# Designing an antibody Fv against a gammaproteobacterial toxin

Target, a toxin from Gammaproteobacteria (residues unprefixed): MRFNVSREALEDLRAIGRYTQKIWGAAQRRKYLNGLDERFRFLATNPLISPLRAEFSPPVRIHHHDSHLIVYLVEDTHITIIRVLHGSMDIEAHLDN

Starting Fv (heavy chain H:, light chain L:, each numbered sequentially): VH: QVQLVESGGGLIQPGGSLRLSCAVSGFTVDDVAMTWVRQAPGKGLEWVSVIFTDGDTDYADSVVGRFTISRDNSKNTLYLQMNSLRAEDTAVYYCASPDPDRPPAGAFAYWGQGTLVTVSS VL: DIQMTQSPSTLSASVGDRVTITCRASQSISSWLAWYQQKPGKAPKLLIYDASKLQSGVPSRFSGSGSGTEFTLTISSLQPDDFATYYCQQTYDPTPITFGQGTKVDIK

Predicted starting complex, target first:
């Protein structure tokens, strides 16, 4: 299965990259963003590894990776990365839009 | 093991200048953004300045135009040049950094012991 | 600029008490918040990062919670070593770096 990245998740990744490069430089930014890309490929291959969170609309799956939460949907032929959120706590605030 | 050690504090008259140093061990001074934070006696923590990995800098409004942050990679040292010192600049000055190996956790994992600057007639 | 406001400014507590300190941001900072402990004459020590993650070497009686604009630091059972001043800091904006004004935890 392949993955797609939503507009909102692309903006999340851009913000992560800018922040990481500013504080840690380009090499660490590249390493971290490559790690996220590898995790997206892993989720595409293992789409059901994270439990479905039915309290959200639509229901989503949430996968922890380092300091980020990967919020995704499982669709017929692919997964869609909806958001990449900082920390472990802010899911409701970022999903309701 | 990471260690940050500040030096260069002391007693100075208003209008004077001092240069603070922060010797860095355990990582290279340009591996991560380096920050100065100060604390006036009996008061809270106040950000002073940051130098980012790309060499870009920023300053608190209270010190901009008077203080200059810099680093010297060959000595693995962060500096704060303080000019036109005022009584309000009296504080313990700390250098601090995030963990250089834990992006994106930007909290300050490492702090020096601080160096006291006293600006008094 | 993101303003950080702590409450209370001071509290008195006994060993064994559950202590809760609140930090409020002037705008949403997601979960980008740190907590520090500082004892007199010492540098601040990182306790919590990313609002809820425990820094290595910090006792498990410390915990953090919250997101958006309101955050709490909780000490589940206060120990003699925990009498100190506590600061929150937003890590959302790289500059300006802003701290709460501090909360002093005194012995009752």

All structures and binding effects were predicted from computed models, not measured.

## H:P103L

With H:P103L in CDR-H3, the modelled interface was essentially unchanged. Proline had rested against W24 and Q28, and leucine kept those contacts while also reaching T20 and Y32. The wider hydrophobic contact brought no net gain, so the starting design remained the parent.

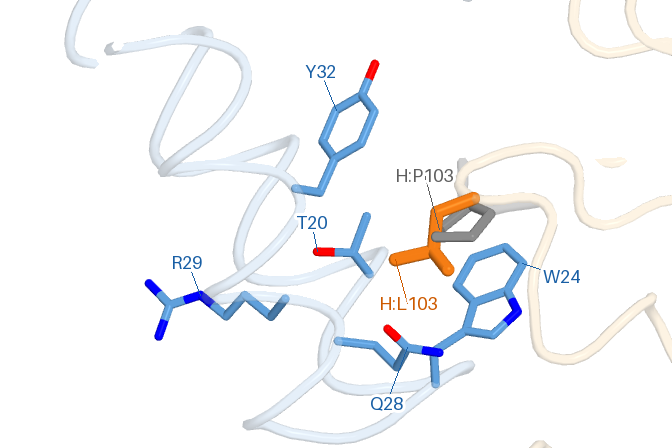
H:P103L near T20, W24, Q28 and Y32, with the old side chain gray, the new one orange and target residues blue. Here and below, any dashes link polar atoms that lie close in one sampled model; the description keeps to bonds found in a majority of the models.

## H:T53E

The CDR-H2 replacement H:T53E was expected to reduce affinity sharply. Threonine had hydrogen-bonded to the backbone of Q21, K22 and G25 and lain against W24 and G25. The variant could not be placed reliably. A long, charged side chain probably suited this close approach to a helix end poorly.

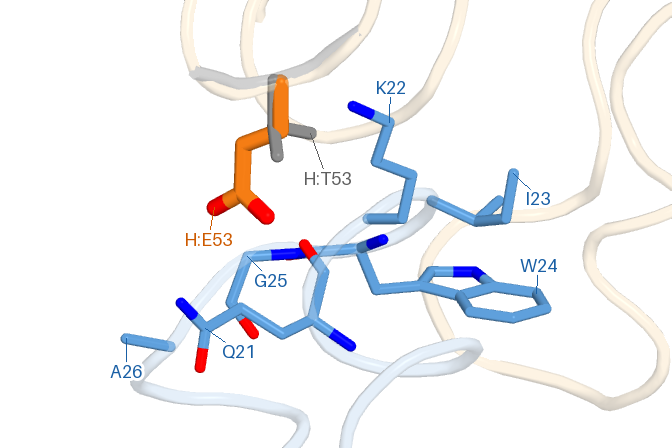
H:T53E, laid onto the parent's pose, beside target residues Q21 to A26.

## H:P103W

H:P103W made the modelled interface deteriorate severely, leaving the binding geometry uncertain. Since leucine had been tolerated, the rigid indole may have been too bulky for the space beside W24 and Q28.

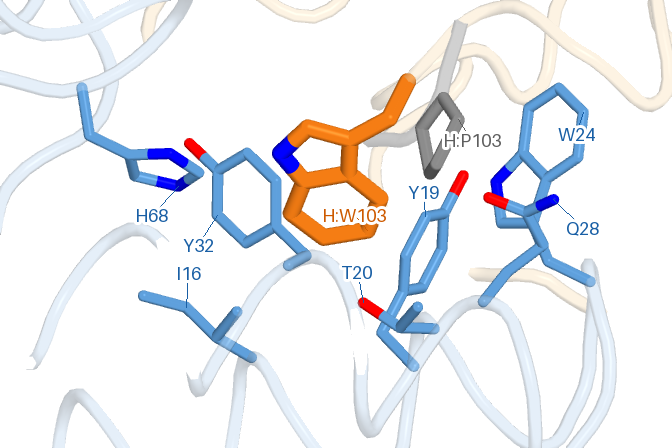
H:P103W among target residues including Y19, T20, W24, Q28 and Y32.

## H:P103R

Affinity was expected to fall with H:P103R, and no dependable pose emerged. Arginine put a long, charged group where proline had made nonpolar contact. Together, the variants here suggested a preference for modestly sized aliphatic residues.

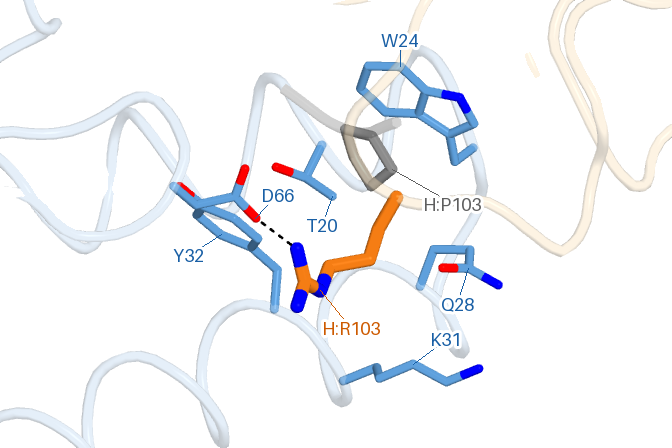
H:P103R with target residues T20, W24, Q28, K31, Y32 and D66.

## L:D50Q

The modelled interface deteriorated with L:D50Q in CDR-L2. Aspartate had hydrogen-bonded to S67 and H86, whereas the variant had no trustworthy placement. Glutamine can also form hydrogen bonds, but its extra length and lack of charge may have spoiled that arrangement.

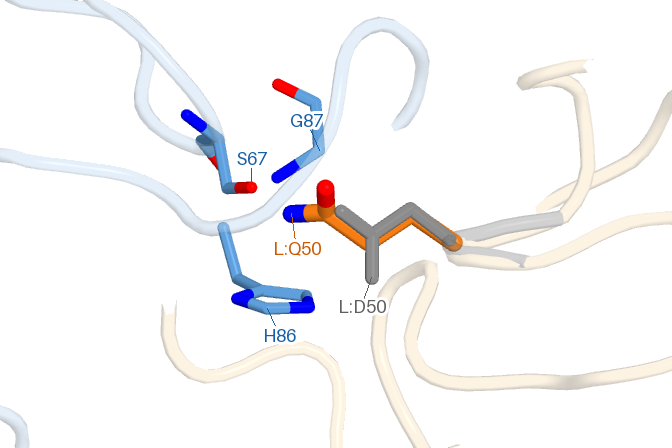
L:D50Q, laid onto the parent's pose, near S67, H86 and G87.

## H:T53G, H:P100E, L:S30K and L:S31K

Together, H:T53G, H:P100E, L:S30K and L:S31K were expected to reduce affinity greatly. Glycine removed the side chain facing W24 and G25, and glutamate replaced a CDR-H3 proline that skimmed W24 and Q28. The lysines added positive charge in CDR-L1, where L:S30 had grazed H86 and L:S31 had met G87. The pose became uncertain, and no single replacement could be blamed.

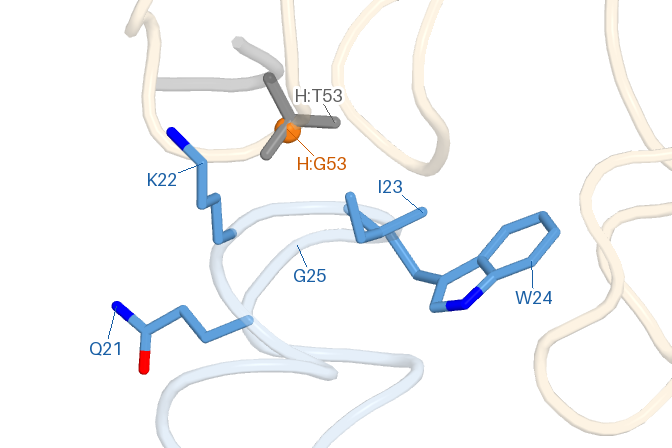
H:T53G beside target residues Q21 to G25.

## L:W32V

L:W32V in CDR-L1 improved the modelled interface greatly. Tryptophan had lain against Y19 and H86 and hydrogen-bonded to the latter, while valine kept only the packing with H86. However, the heavy chain gained contacts: H:D54 formed a salt bridge with K22, H:P103 reached T20, and H:P104 met Y19. Removing the large ring may have let the whole Fv settle more favorably. This variant became the parent.

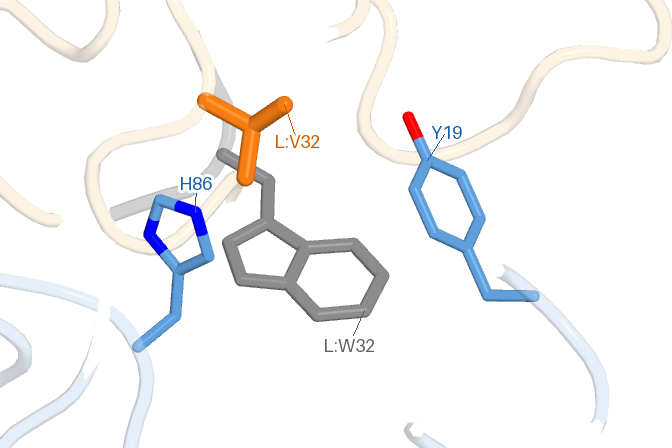
L:W32V with target residues Y19 and H86.

## H:R102G

A steep deterioration of the modelled interface followed H:R102G in CDR-H3, and the variant could not be positioned with confidence. Arginine had only brushed W24, so its target contacts did not explain the loss. Glycine's flexibility may have unsettled the loop.

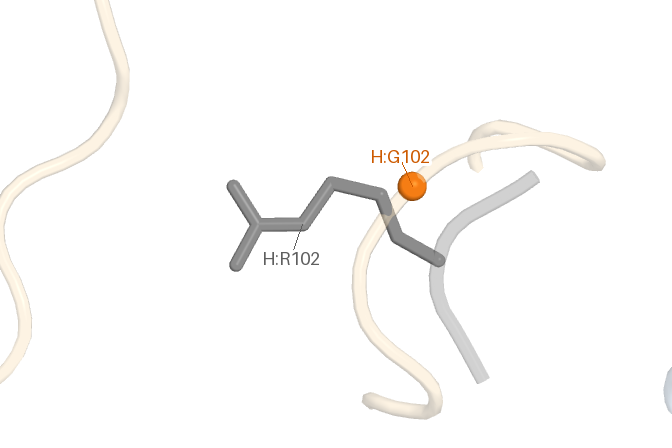
H:R102G, laid onto the parent's pose, with no target residue near enough to be drawn.

## H:A33G, H:T53G, H:P100N and L:V32Y

Combining H:A33G, H:T53G, H:P100N and L:V32Y was expected to reduce affinity heavily. In the parent, H:A33 in CDR-H1 packed against I23 and shared a backbone hydrogen bond with it, H:T53 met W24 and G25, and the H:P100 backbone bonded to Q28. The variant, which had no reliable pose, loosened these positions and returned an aromatic ring to the site facing H86. Any of these changes could have contributed.

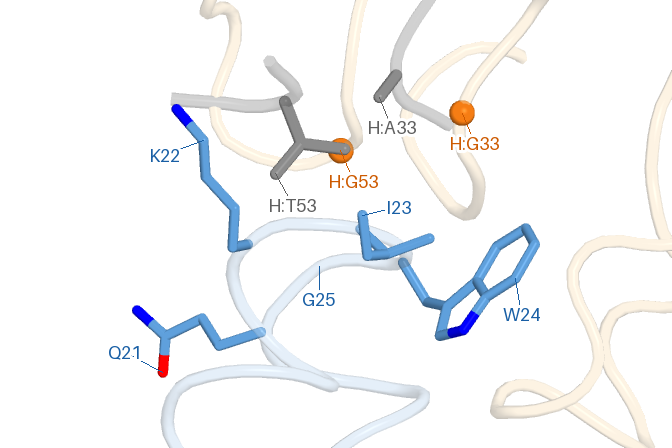
H:T53G and H:A33G beside target residues Q21 to G25.

## H:P100Q

With H:P100Q alone, the modelled interface deteriorated. The backbone hydrogen bond to Q28 survived, but in the light chain L:S30 lost contact with M89 and L:S31 lost its hydrogen bonds to S88. Proline's rigidity may have helped set the orientation of the whole Fv.

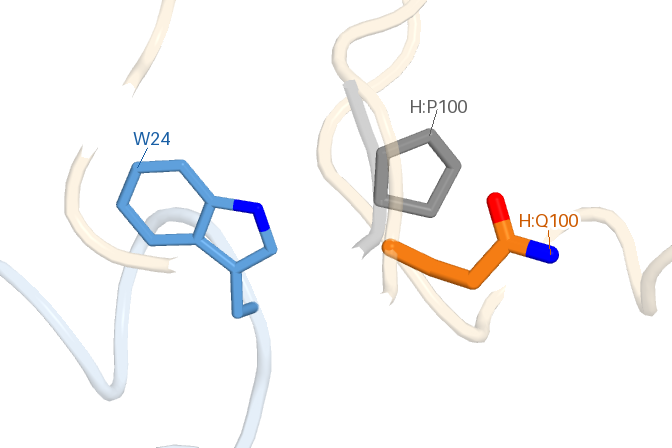
H:P100Q near target residue W24.

## H:D31Q, H:P98I, H:D101A and L:S31N

The variant carrying H:D31Q, H:P98I, H:D101A and L:S31N showed a large deterioration of the modelled interface, with no clear binding geometry. H:D31 had been only marginally in touch with I23 and W24, as had H:D101 with Q28. H:P98 had packed against W24 and L:S31 had hydrogen-bonded to S88, making these likelier sources of the loss, although neither was isolated.

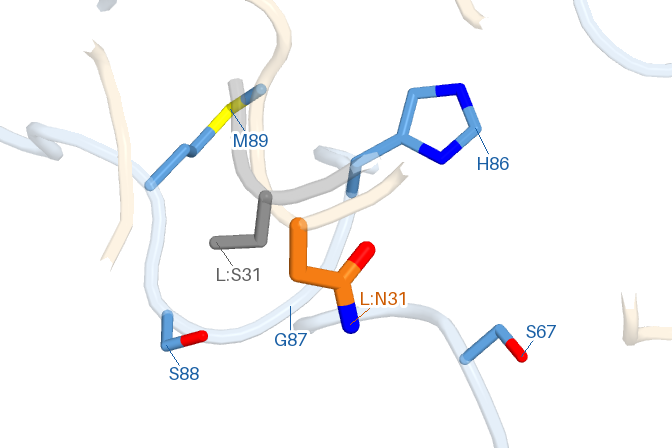
L:S31N near S67 and target residues H86 to M89.

## H:T53V

H:T53V was expected to enhance affinity. Valine, which has a methyl in place of threonine's hydroxyl, kept the packing with W24 and G25 but lost the hydrogen bonds to the Q21 and K22 backbone. H:F52 also lost contact with I23, and L:S31 its bond to the S88 side chain. These losses did not explain the gain, though a compact nonpolar group may be easier to bury beside W24. The variant became the parent.

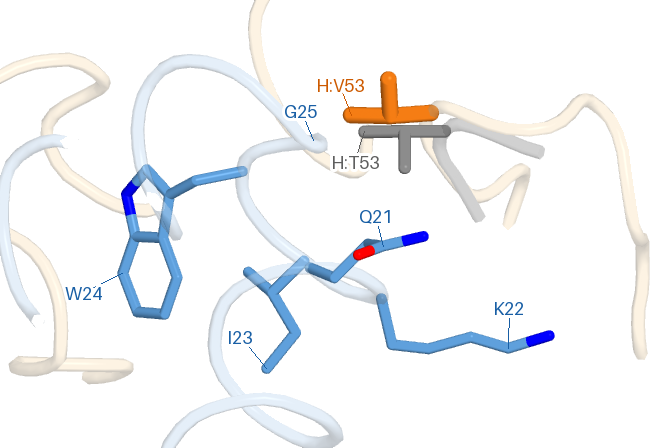
H:T53V beside target residues Q21 to G25.

## H:A105S

H:A105S in CDR-H3 left the expected affinity about the same. Alanine had lightly touched W24 and S67, and serine added a hydrogen bond to S67. That bond may merely have repaid the cost of removing water from the hydroxyl. The parent was retained.

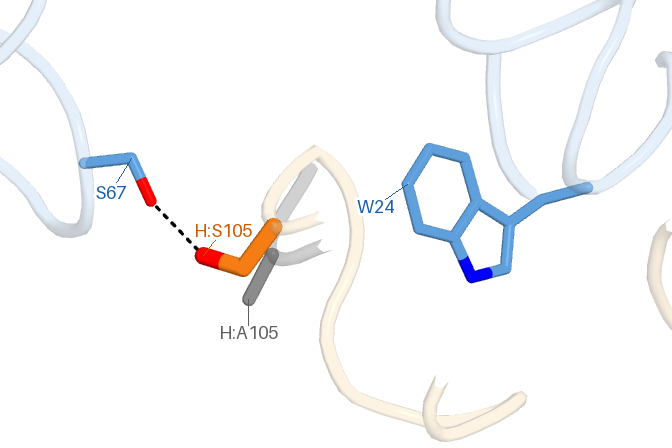
H:A105S with target residues W24 and S67.

## H:P100N, H:R102Y, L:S31A and L:V32I

The modelled interface deteriorated markedly under H:P100N, H:R102Y, L:S31A and L:V32I. Tyrosine gained contact with Y32, and isoleucine still met H86. However, asparagine lost the backbone bond to Q28, and alanine lost serine's hydrogen bonds to H86 and the S88 backbone. H:P103 also withdrew from Q28, and H:P104 from Y19 and S67. This pattern suggested a displaced CDR-H3, without identifying the replacement responsible.

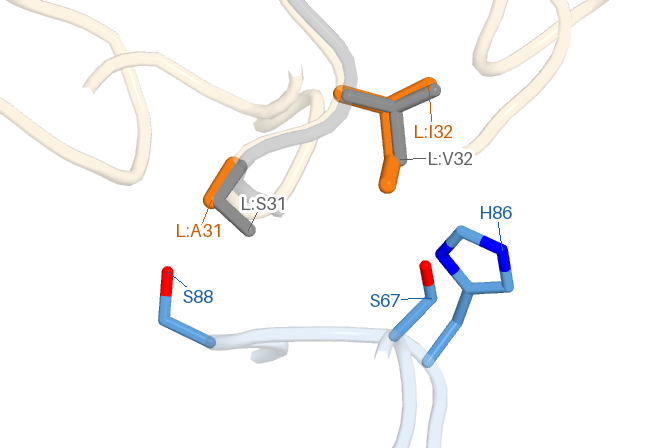
L:S31A and L:V32I near S67, H86 and S88, with the parent laid onto the new pose.

## H:V53A, H:A105S, H:G106Y and L:S52G

Made together, H:V53A, H:A105S, H:G106Y and L:S52G improved the modelled interface. Alanine gave up contact with G25 but stayed against W24 and formed a backbone hydrogen bond with K22. H:S105 again bonded to S67. In CDR-H3, H:Y106 packed against Y19 and I23, where glycine had only grazed Y19 and W24. Position L:52 in CDR-L2 remained at the fringe of S88. Elsewhere, H:F52 regained contact with I23 while L:P94 lost it.

The tyrosine's new packing was a plausible source of the gain, especially as H:A105S alone had been neutral, but it was never tested separately. All four replacements were carried forward.

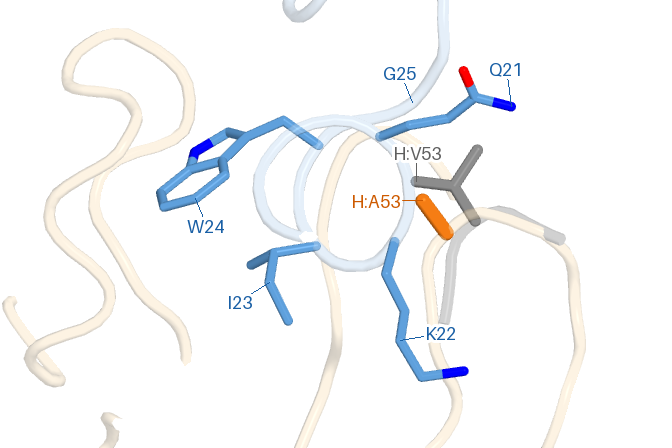
H:V53A beside target residues Q21 to G25.

## The resulting design

The best design overall carried H:T53A, H:A105S, H:G106Y, L:W32V and L:S52G. Its interface was confidently modelled, and its expected affinity was much higher than at the start.

Final sequence: VH: QVQLVESGGGLIQPGGSLRLSCAVSGFTVDDVAMTWVRQAPGKGLEWVSVIFADGDTDYADSVVGRFTISRDNSKNTLYLQMNSLRAEDTAVYYCASPDPDRPPSYAFAYWGQGTLVTVSS VL: DIQMTQSPSTLSASVGDRVTITCRASQSISSVLAWYQQKPGKAPKLLIYDAGKLQSGVPSRFSGSGSGTEFTLTISSLQPDDFATYYCQQTYDPTPITFGQGTKVDIK

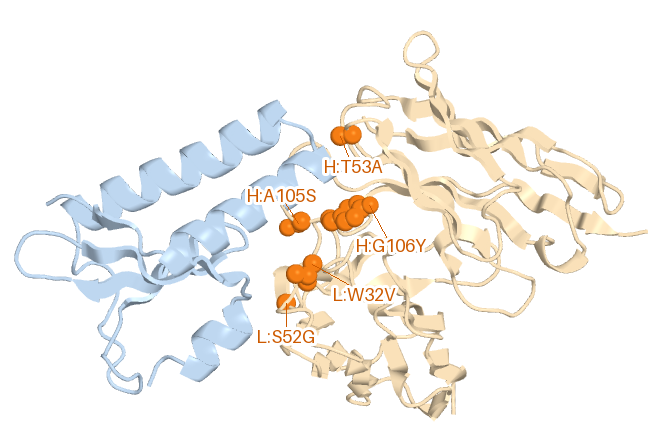
The final complex, with the target pale blue, the binder pale orange and side chains differing from the start as orange spheres.

## What this target wants from a binder

The predictions favored nonpolar packing around Y19, I23 and W24. This came from the aromatic H:F52 and H:Y106, the compact H:V32, H:A33 and H:A53, and the prolines H:P98, H:P103, H:P104 and L:P94. Backbone hydrogen bonds and a salt bridge from H:D56 to K22 supported it. Around D66, S67 and H86, the favored design offered polar partners in L:D50, L:K53 and H:S105, with the compact L:V32 against H86.

The clearest preferences were for valine over tryptophan at L:32, a small nonpolar side chain at H:53, and retention of L:D50, H:P100 and H:R102. The predictions disfavored glutamate at H:53, tryptophan or arginine at H:103, glutamine at L:50 or H:100, and glycine at H:102. Glycine at H:53 appeared only in combinations that fared poorly, so it remained suspect without being isolated as the cause.